An antibody against this site on an OsmC family protein from Streptomyces faced a mixed chemical problem: two helices and their adjoining loops placed arginines, a histidine and a glutamate beside small nonpolar residues and exposed backbone. Covering such a surface means compensating its polar groups for the water they lose. All complexes described here were modeled, and all binding outcomes were predicted from those models rather than measured.

Target sequence: MFAASLATCVAFYAGRYLQRHGLPRAGLRVRTEFTMAADRPARVVSVRLVIVPPPALSAERHAAMLTVATHCTVHNTLHEPPVIDIGLEA

Starting antibody Fv: VH: EVQLVESGGGLVQPGGSLRLSCAASEFTISSYNMSWVRQAPGKGLEWVSVIFIEGNTHYADSVKGRFTISRDNSKNTLYLQMNSLRAEDTGVYYCARNDGLSSDYWGQGTLVTVSS VL: DIQMTQSPSSLSASVGDRVTITCQASQDIGDDLNWYQQKPGKAPKLLIFDAKFLHTGVPSRFSASGSGTDFTFTISSLQPEDIATYYCHQTAGDSFTFGQGTRLEIK

The two are predicted to dock like this:
């Protein structure tokens, strides 16, 4: 669930960059690899995301697309996490 | 190497019509957005029109309704049909291949002169 | 239409100087801005795309920055072959517009 949200966010931002600039989208994908902690509590300790660019996208555009995709909302939230408050309704 | 060769320019009277051609080589025209850009003598660049891979077209307000961009994929050629020509349409017309919306390859241009 | 105001209209500089050209858009265009070089009698060449990225084969002395409405183009050390007119070009709207151009000369 967590890794899927991050991959979806990265894919959305990469796709929006391509659409906004009139660039080809076909073949755009994001692969995800992650590692769980060996100790408690259970948690994700690493995530590797690989953007597979559209084959028709020129190589010079790769850096620009990557820059936009790495500033997605879920990525930003992980770097500056919110305060989390869980309670019960009275 | 990518090449774009414009042709069809010439002298025409106001109100007349002209069709510009742009022959493309070393790439498939239907795989790129394509543009026309013009430049009046001694003046700056003015964007005229774009045709997207999907076939959508956009035009500058100054030419909308009078100019039509099109392509013939079997001839690998881009066209600009120019109707109701005015003196202010005079200039060099460039064909350009776009990577997205940036024009990375340009022809050498063809001169259109609209004069009585 | 989105208007692009380019400054200055012309400038002279010496070889080795740092040259700065600006463009201002009449509304927010994000990073949808390109920079072009045109030498006399020649077709334009793309230098910069997406406001800041160097097109393949363009020398590293060229750079650009900005987003939104204010954009800057810089030549870090002017060379004799950089004599040209420079244009910014926005592609955010339904019609695309160029700045008026900046003519650069070596003094």
């Amino acid at each position: 669930m967590f890794a899927a949200s991050l991959a979806t966010c990265v894919a959305f931002y990469a796709g929006r960059y391509l659409q906004r600039h009139g660039l080809p989208r076909a073949g755009l994908r994001v692969r995800t690899e992650f590692t769980m902690a060996a100790d408690r509590p259970a948690r994700v300790v690493s995530v590797r995301l690989v953007i597979v660019p559209p084959p028709a996208l020129s190589a010079e555009r790769h850096a620009a697309m990557l820059t936009v995709a790495t500033h997605c909302t879920v990525h930003n939230t992980l770097h500056e996490p919110p305060v989390i408050d869980i309670g019960l309704e009275a | 190497e990518v090449q774009l060769v414009e042709s069809g320019g010439g002298l025409v009277q106001p109100g007349g019509s002209l069709r510009l051609s742009c022959a493309a080589s070393e790439f498939t025209i239907s795989s790129y957005n394509m543009s026309w850009v013009r430049q009046a003598p001694g003046k700056g660049l003015e964007w005229v029109s774009v045709i997207f891979i999907e076939g959508n077209t956009h035009y500058a307000d100054s030419v909308k309704g009078r100019f039509t961009i099109s392509r013939d994929n079997s001839k690998n050629t881009l066209y600009l049909q120019m109707n109701s020509l005015r003196a202010e349409d005079t200039g060099v017309y460039y064909c350009a291949r776009n990577d997205g919306l940036s024009s990375d390859y340009w022809g050498q241009g063809t001169l259109v002169t609209v004069s009585s | 239409d989105i208007q692009m105001t380019q400054s200055p209209s012309s400038l002279s500089a010496s070889v080795g100087d740092r040259v700065t050209i600006t463009c201002q858009a009449s509304q927010d265009i994000g990073d949808d801005l390109n920079w072009y070089q045109q030498k006399p009698g020649k077709a334009p060449k793309l230098l910069i795309f997406d406001a800041k990225f160097l097109h393949t084969g363009v020398p590293s002395r060229f750079s650009a920055s900005g987003s939104g409405t204010d954009f800057t183009f810089t030549i870090s050390s002017l060379q004799p072959e950089d004599i040209a007119t420079y244009y910014c070009h926005q592609t955010a709207g339904d019609s695309f517009t160029f700045g008026q151009g900046t003519r650069l000369e070596i003094k």

Binder residues carry H: for the heavy chain or L: for the light chain and are numbered sequentially along each; target residues have no prefix. Each variant was built on and compared with the baseline, the best design up to that point.

The first variant was L:D31A/L:F53L/L:L54Y. L:F53 in CDR-L2 had rested against A63 and A64, while L:D31 grazed R20 and H21, and L:L54 grazed E60. The combination was expected to be a much weaker binder and was dropped. No reliable complex emerged. Losing the aromatic cover over the alanines may have mattered, but no edit could be singled out.

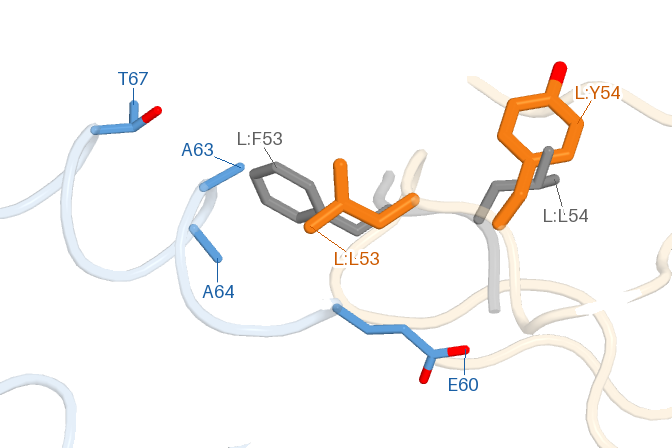
L:F53L/L:L54Y near E60, A63, A64 and T67, with old side chains gray, new ones orange and target residues blue. These views use one predicted model apiece and draw its polar contacts as dashes; the description keeps to bonds found in a majority of the models.

Next came H:D99S/L:F53Y/L:H55Q. H:D99 in CDR-H3 had hydrogen-bonded to S58 and held R61 through a salt bridge and a backbone hydrogen bond. L:H55 had packed against and hydrogen-bonded to E60, and L:F53 had covered the alanines. This variant underperformed badly in silico, leaving the baseline unchanged. Its placement was uncertain, plausibly because polar contacts to neighboring target residues were disturbed together.

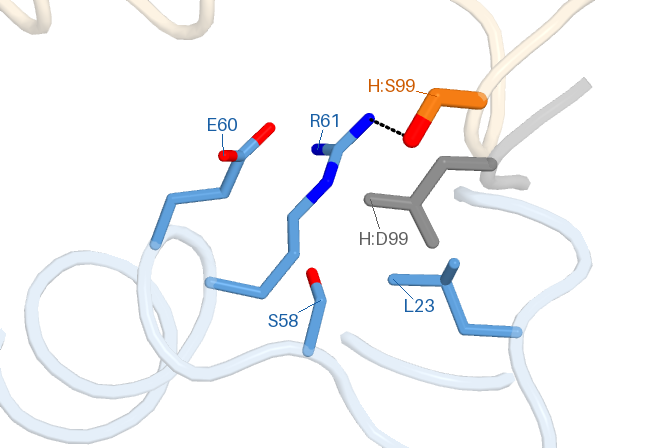
H:D99S beside L23, S58, E60 and R61.

H:G100P replaced a CDR-H3 glycine that had lightly brushed H21, G22 and L23. The edit was expected to reduce affinity sharply and was discarded. The model gave no dependable binding position. Proline adds bulk and restricts the backbone, and this loop may have tolerated neither.

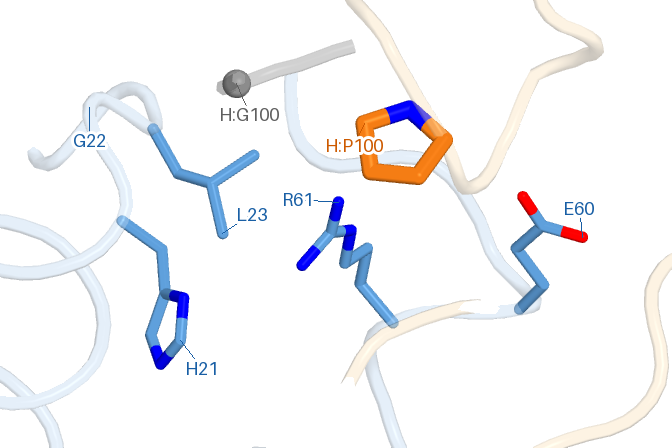
H:G100P laid onto the baseline pose, near H21, G22, L23 and R61.

In H:F52L/L:G30E/L:F53Y, the CDR-H2 phenylalanine had lacked a steady contact, the CDR-L1 glycine had just reached R20, and L:F53 had lain on A63 and A64. The variant was expected to be a stronger binder and became the baseline. L:E30 formed salt bridges with R16 and R20 and packed against R20. L:Y53 kept the alanine contacts, H:L52 remained unengaged, and H:D99 gained packing against R61. Pairing an acid with the arginines was the likeliest benefit, although that edit was never tested alone.

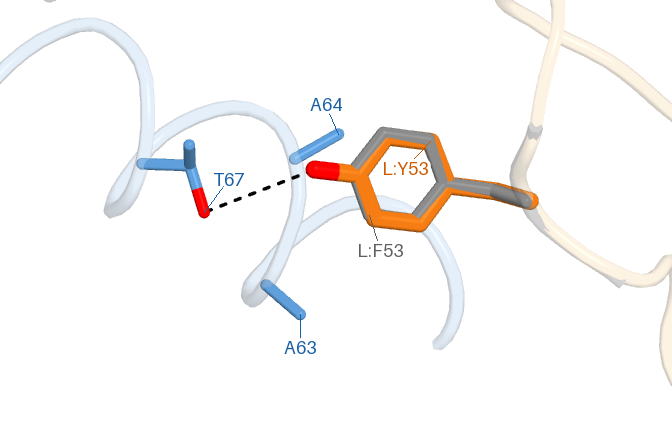
L:F53Y next to A63, A64 and T67.

H:I29V shortened a CDR-H1 residue with no lasting target contact. Predicted affinity was about the same, so isoleucine stayed. Valine also made no steady contact, consistent with a position outside the interface, though H:D99 lost its packing against R61.

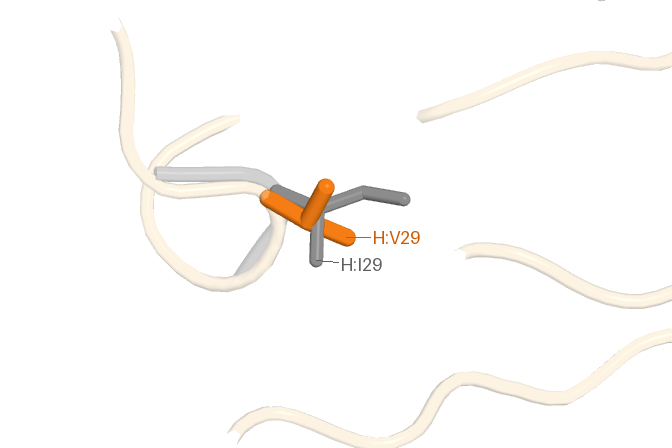
H:I29V, with no target residue close enough to draw.

H:L101H altered a CDR-H3 leucine that had packed against H21 and shared a backbone-to-backbone hydrogen bond with it. The edit was expected neither to help nor to hurt and was not kept. Histidine preserved both contacts and reached G22, while the H:D99 packing against R61 disappeared. These small changes may have offset each other.

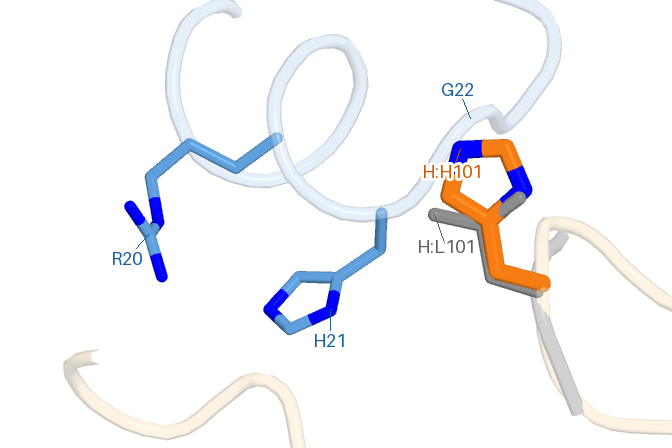
H:L101H alongside R20, H21 and G22.

H:D99E lengthened the acid that had engaged S58 and R61 while lying near the like-charged E60. It was expected to reduce affinity, and aspartate was retained. Glutamate kept those interactions, added packing against L23 and S58, and bonded to the S58 backbone, but H:L101 no longer packed against H21. The extra methylene perhaps shifted the loop at a cost the added contacts could not repay.

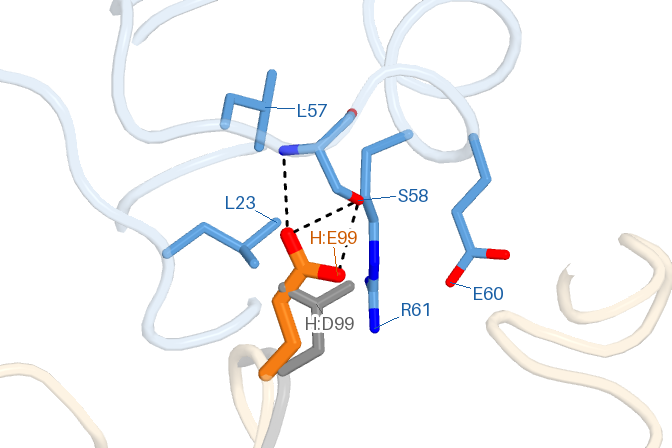
H:D99E among L23, L57, S58, E60 and R61.

L:I29T put a smaller, polar residue in CDR-L1, where isoleucine had only skimmed R20. This variant outperformed the baseline in silico and replaced it. Threonine had no steady target contact. Elsewhere, H:L52 met G22, H:I53 met P24, and H:N33 bonded to the H21 backbone, while H21 lost its hydrogen bonds with H:L101 and L:D31 and its packing with L:D50. The antibody may have settled differently, but the contacts gave no direct explanation.

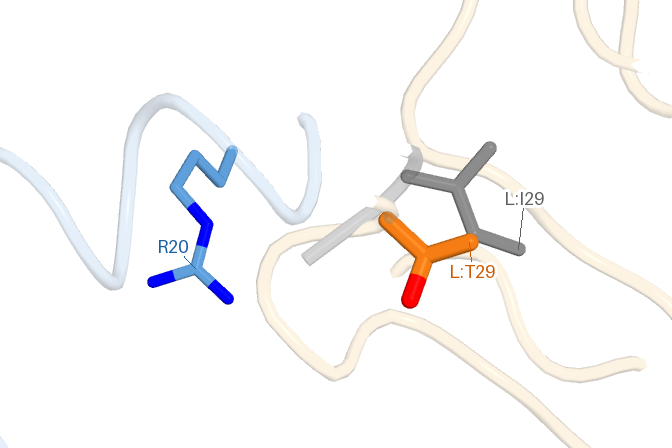
L:I29T near R20.

H:G100R/H:L101I/L:E30D changed two loops. H:G100 had made glancing contact with H21 and L23, H:L101 had leaned on H21, and L:E30 had paired with R16 and R20. The set was expected to hurt binding severely and was rejected. No trustworthy arrangement was found. Arginine might have crowded the glycine position or been repelled by R61, and the shorter acid might have lacked reach, but these effects were not separated.

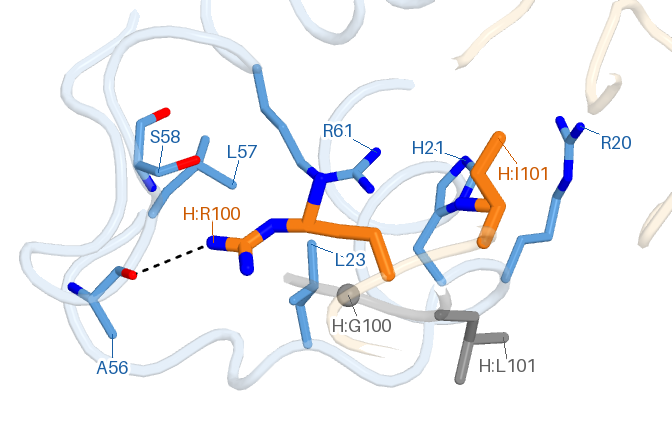
H:G100R/H:L101I with R20, H21, L23, S58 and R61.

L:D32L exchanged a CDR-L1 aspartate, salt-bridged to R20, for a nonpolar residue of similar shape. The edit was expected to enhance affinity and was carried forward. Leucine packed against R20 and H21, and L:D50 regained its H21 packing, although H:N33 lost its bond to the H21 backbone. With L:E30 already pairing with R20, covering the arginine's hydrocarbon stem and the histidine ring was probably worth more than burying a second acid.

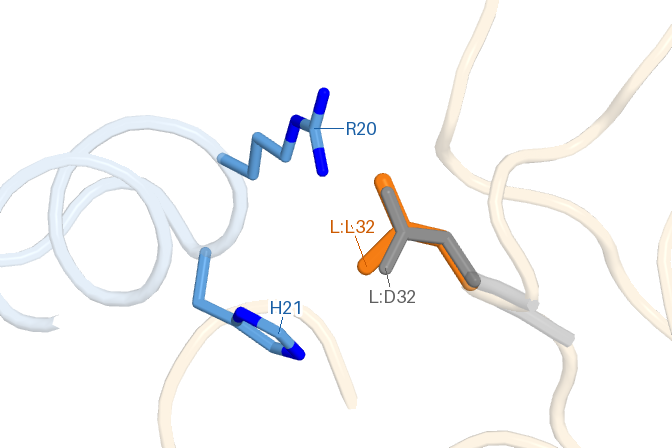
L:D32L beside R20 and H21.

Before the edits H:I53L/H:L101Y/L:L54D, H:I53 had touched P24, H:L101 had touched H21, and L:L54 had scarcely reached E60. The variant was expected to be a weaker binder and was set aside. H:L53 still met P24, H:Y101 packed against H21 and G22 and restored the backbone bond to H21, and L:D54 stayed marginal. However, H:L52 lost G22 and H:E54 lost P24. Looser CDR-H2 packing or the new acid near E60 could have been responsible.

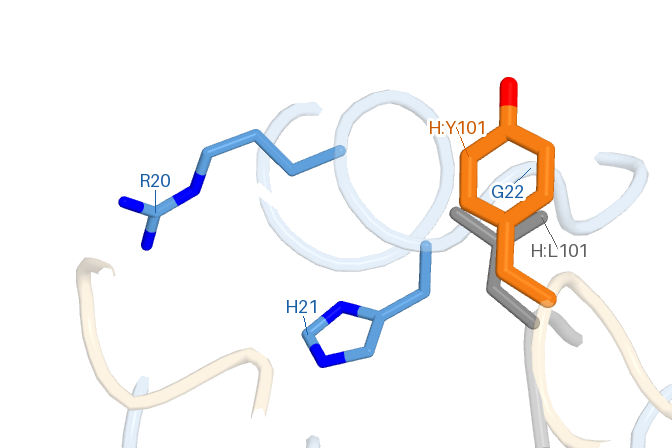
H:L101Y near R20, H21 and G22.

L:D50W replaced a CDR-L2 aspartate that had packed against and hydrogen-bonded to Y17 and H21 while forming a salt bridge with R61. In silico it underperformed by a wide margin, and the baseline stood. The complex could not be modeled with confidence. A bulky, uncharged indole presumably could neither fit between the helices nor sustain that polar network.

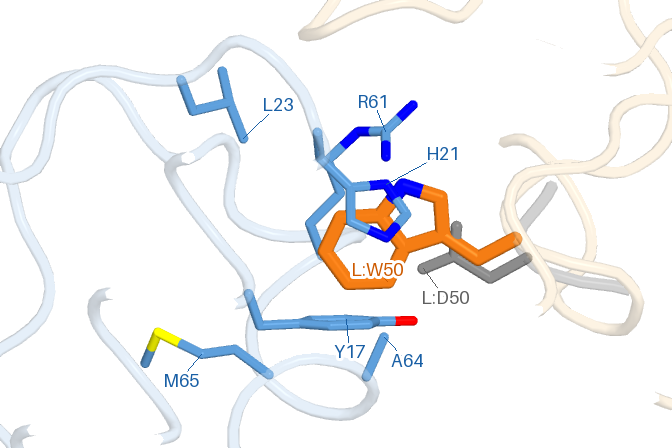
L:D50W amid Y17, H21, L23, R61, A64 and M65.

L:L32F enlarged the leucine lying against R20 and H21. This edit was expected to hurt binding, so leucine remained. Phenylalanine touched the same residues, but packing was lost between L:E30 and R20 and between L:D50 and Y17. The larger ring seemed to disturb its neighbors, suggesting that size mattered as well as hydrophobicity.

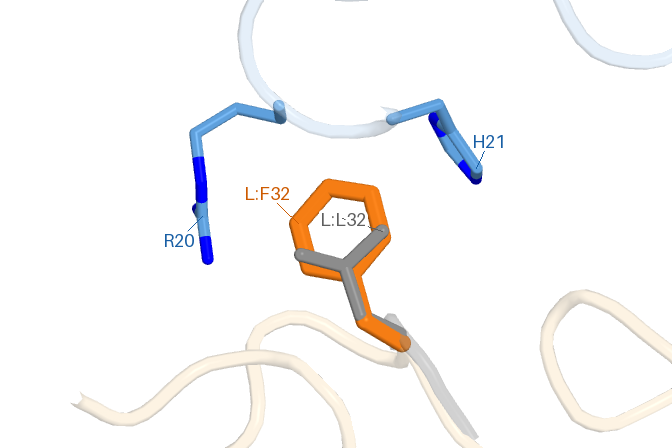
L:L32F next to R20 and H21.

L:L32D/L:Y53H/L:H55Y involved the leucine on R20 and H21, the tyrosine on A63 and A64, and the histidine bonded to E60. Together the edits were expected to reduce affinity, and none was adopted. L:D32 recovered the R20 salt bridge but gave up the packing, L:H53 reached only A64, and L:Y55 touched E60 without a hydrogen bond. The result agreed with the earlier preference for L:L32, though the other losses may have contributed.

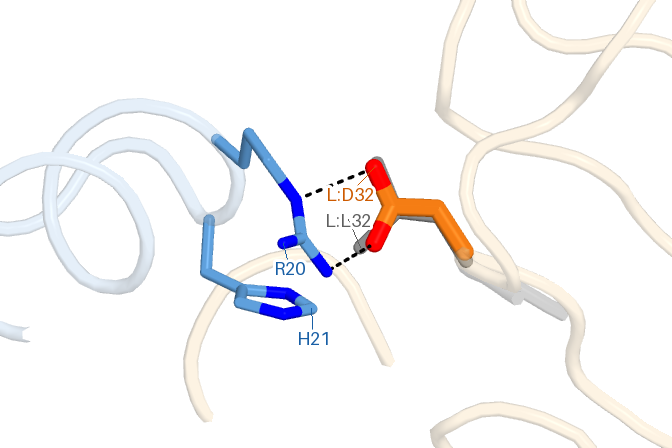
L:L32D alongside R20 and H21.

H:D99T/H:G100I/L:D50S replaced both aspartates paired with R61, along with the glycine at the edge of H21 and L23. The variant was expected to be a far weaker binder and was not retained. It had no convincing position on the target. Removing both charge partners of R61 was a plausible cause, as was added bulk at H:G100.

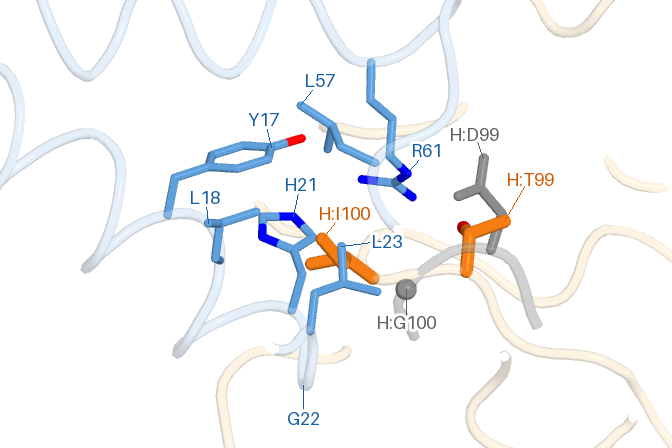
H:D99T/H:G100I laid onto the baseline pose, near Y17, H21, L23 and R61.

The best design overall carried H:F52L/L:I29T/L:G30E/L:D32L/L:F53Y. It was expected to be a much stronger binder than the starting antibody, and its interface was modeled with moderate confidence.

Final sequence: VH: EVQLVESGGGLVQPGGSLRLSCAASEFTISSYNMSWVRQAPGKGLEWVSVILIEGNTHYADSVKGRFTISRDNSKNTLYLQMNSLRAEDTGVYYCARNDGLSSDYWGQGTLVTVSS VL: DIQMTQSPSSLSASVGDRVTITCQASQDTEDLLNWYQQKPGKAPKLLIFDAKYLHTGVPSRFSASGSGTDFTFTISSLQPEDIATYYCHQTAGDSFTFGQGTRLEIK

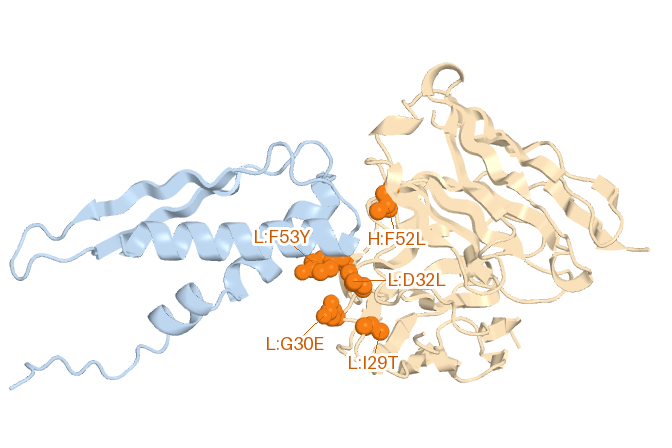
The whole final complex, with the target pale blue, the binder pale orange and side chains that differ from the start as orange spheres.

For this target, the predictions favored short acids around R61: L:D50, which also bonded to Y17 and H21, and H:D99, which also bonded to S58. Around R20 they favored glutamate at L:30 for charge pairing and leucine at L:32 for packing, with threonine at L:29 apparently helping indirectly. On the other helix, the preferred design kept the aromatic L:Y53 over A63 and A64, L:F49 against E60 and R61, and hydrogen bonds from L:H55 and L:T56 to E60 and from H:S102 to R61. H:N33 bonded to the G22 backbone, CDR-H2 packed against G22 and P24, and H:101 accepted leucine or histidine against H21.

The predictions argued against lengthening H:D99, placing a bulky ring at L:50, or using aspartate or phenylalanine at L:32. Every variant that replaced H:G100 or removed an acid paired with R61 fared far worse in the models, although most of those carried other edits too.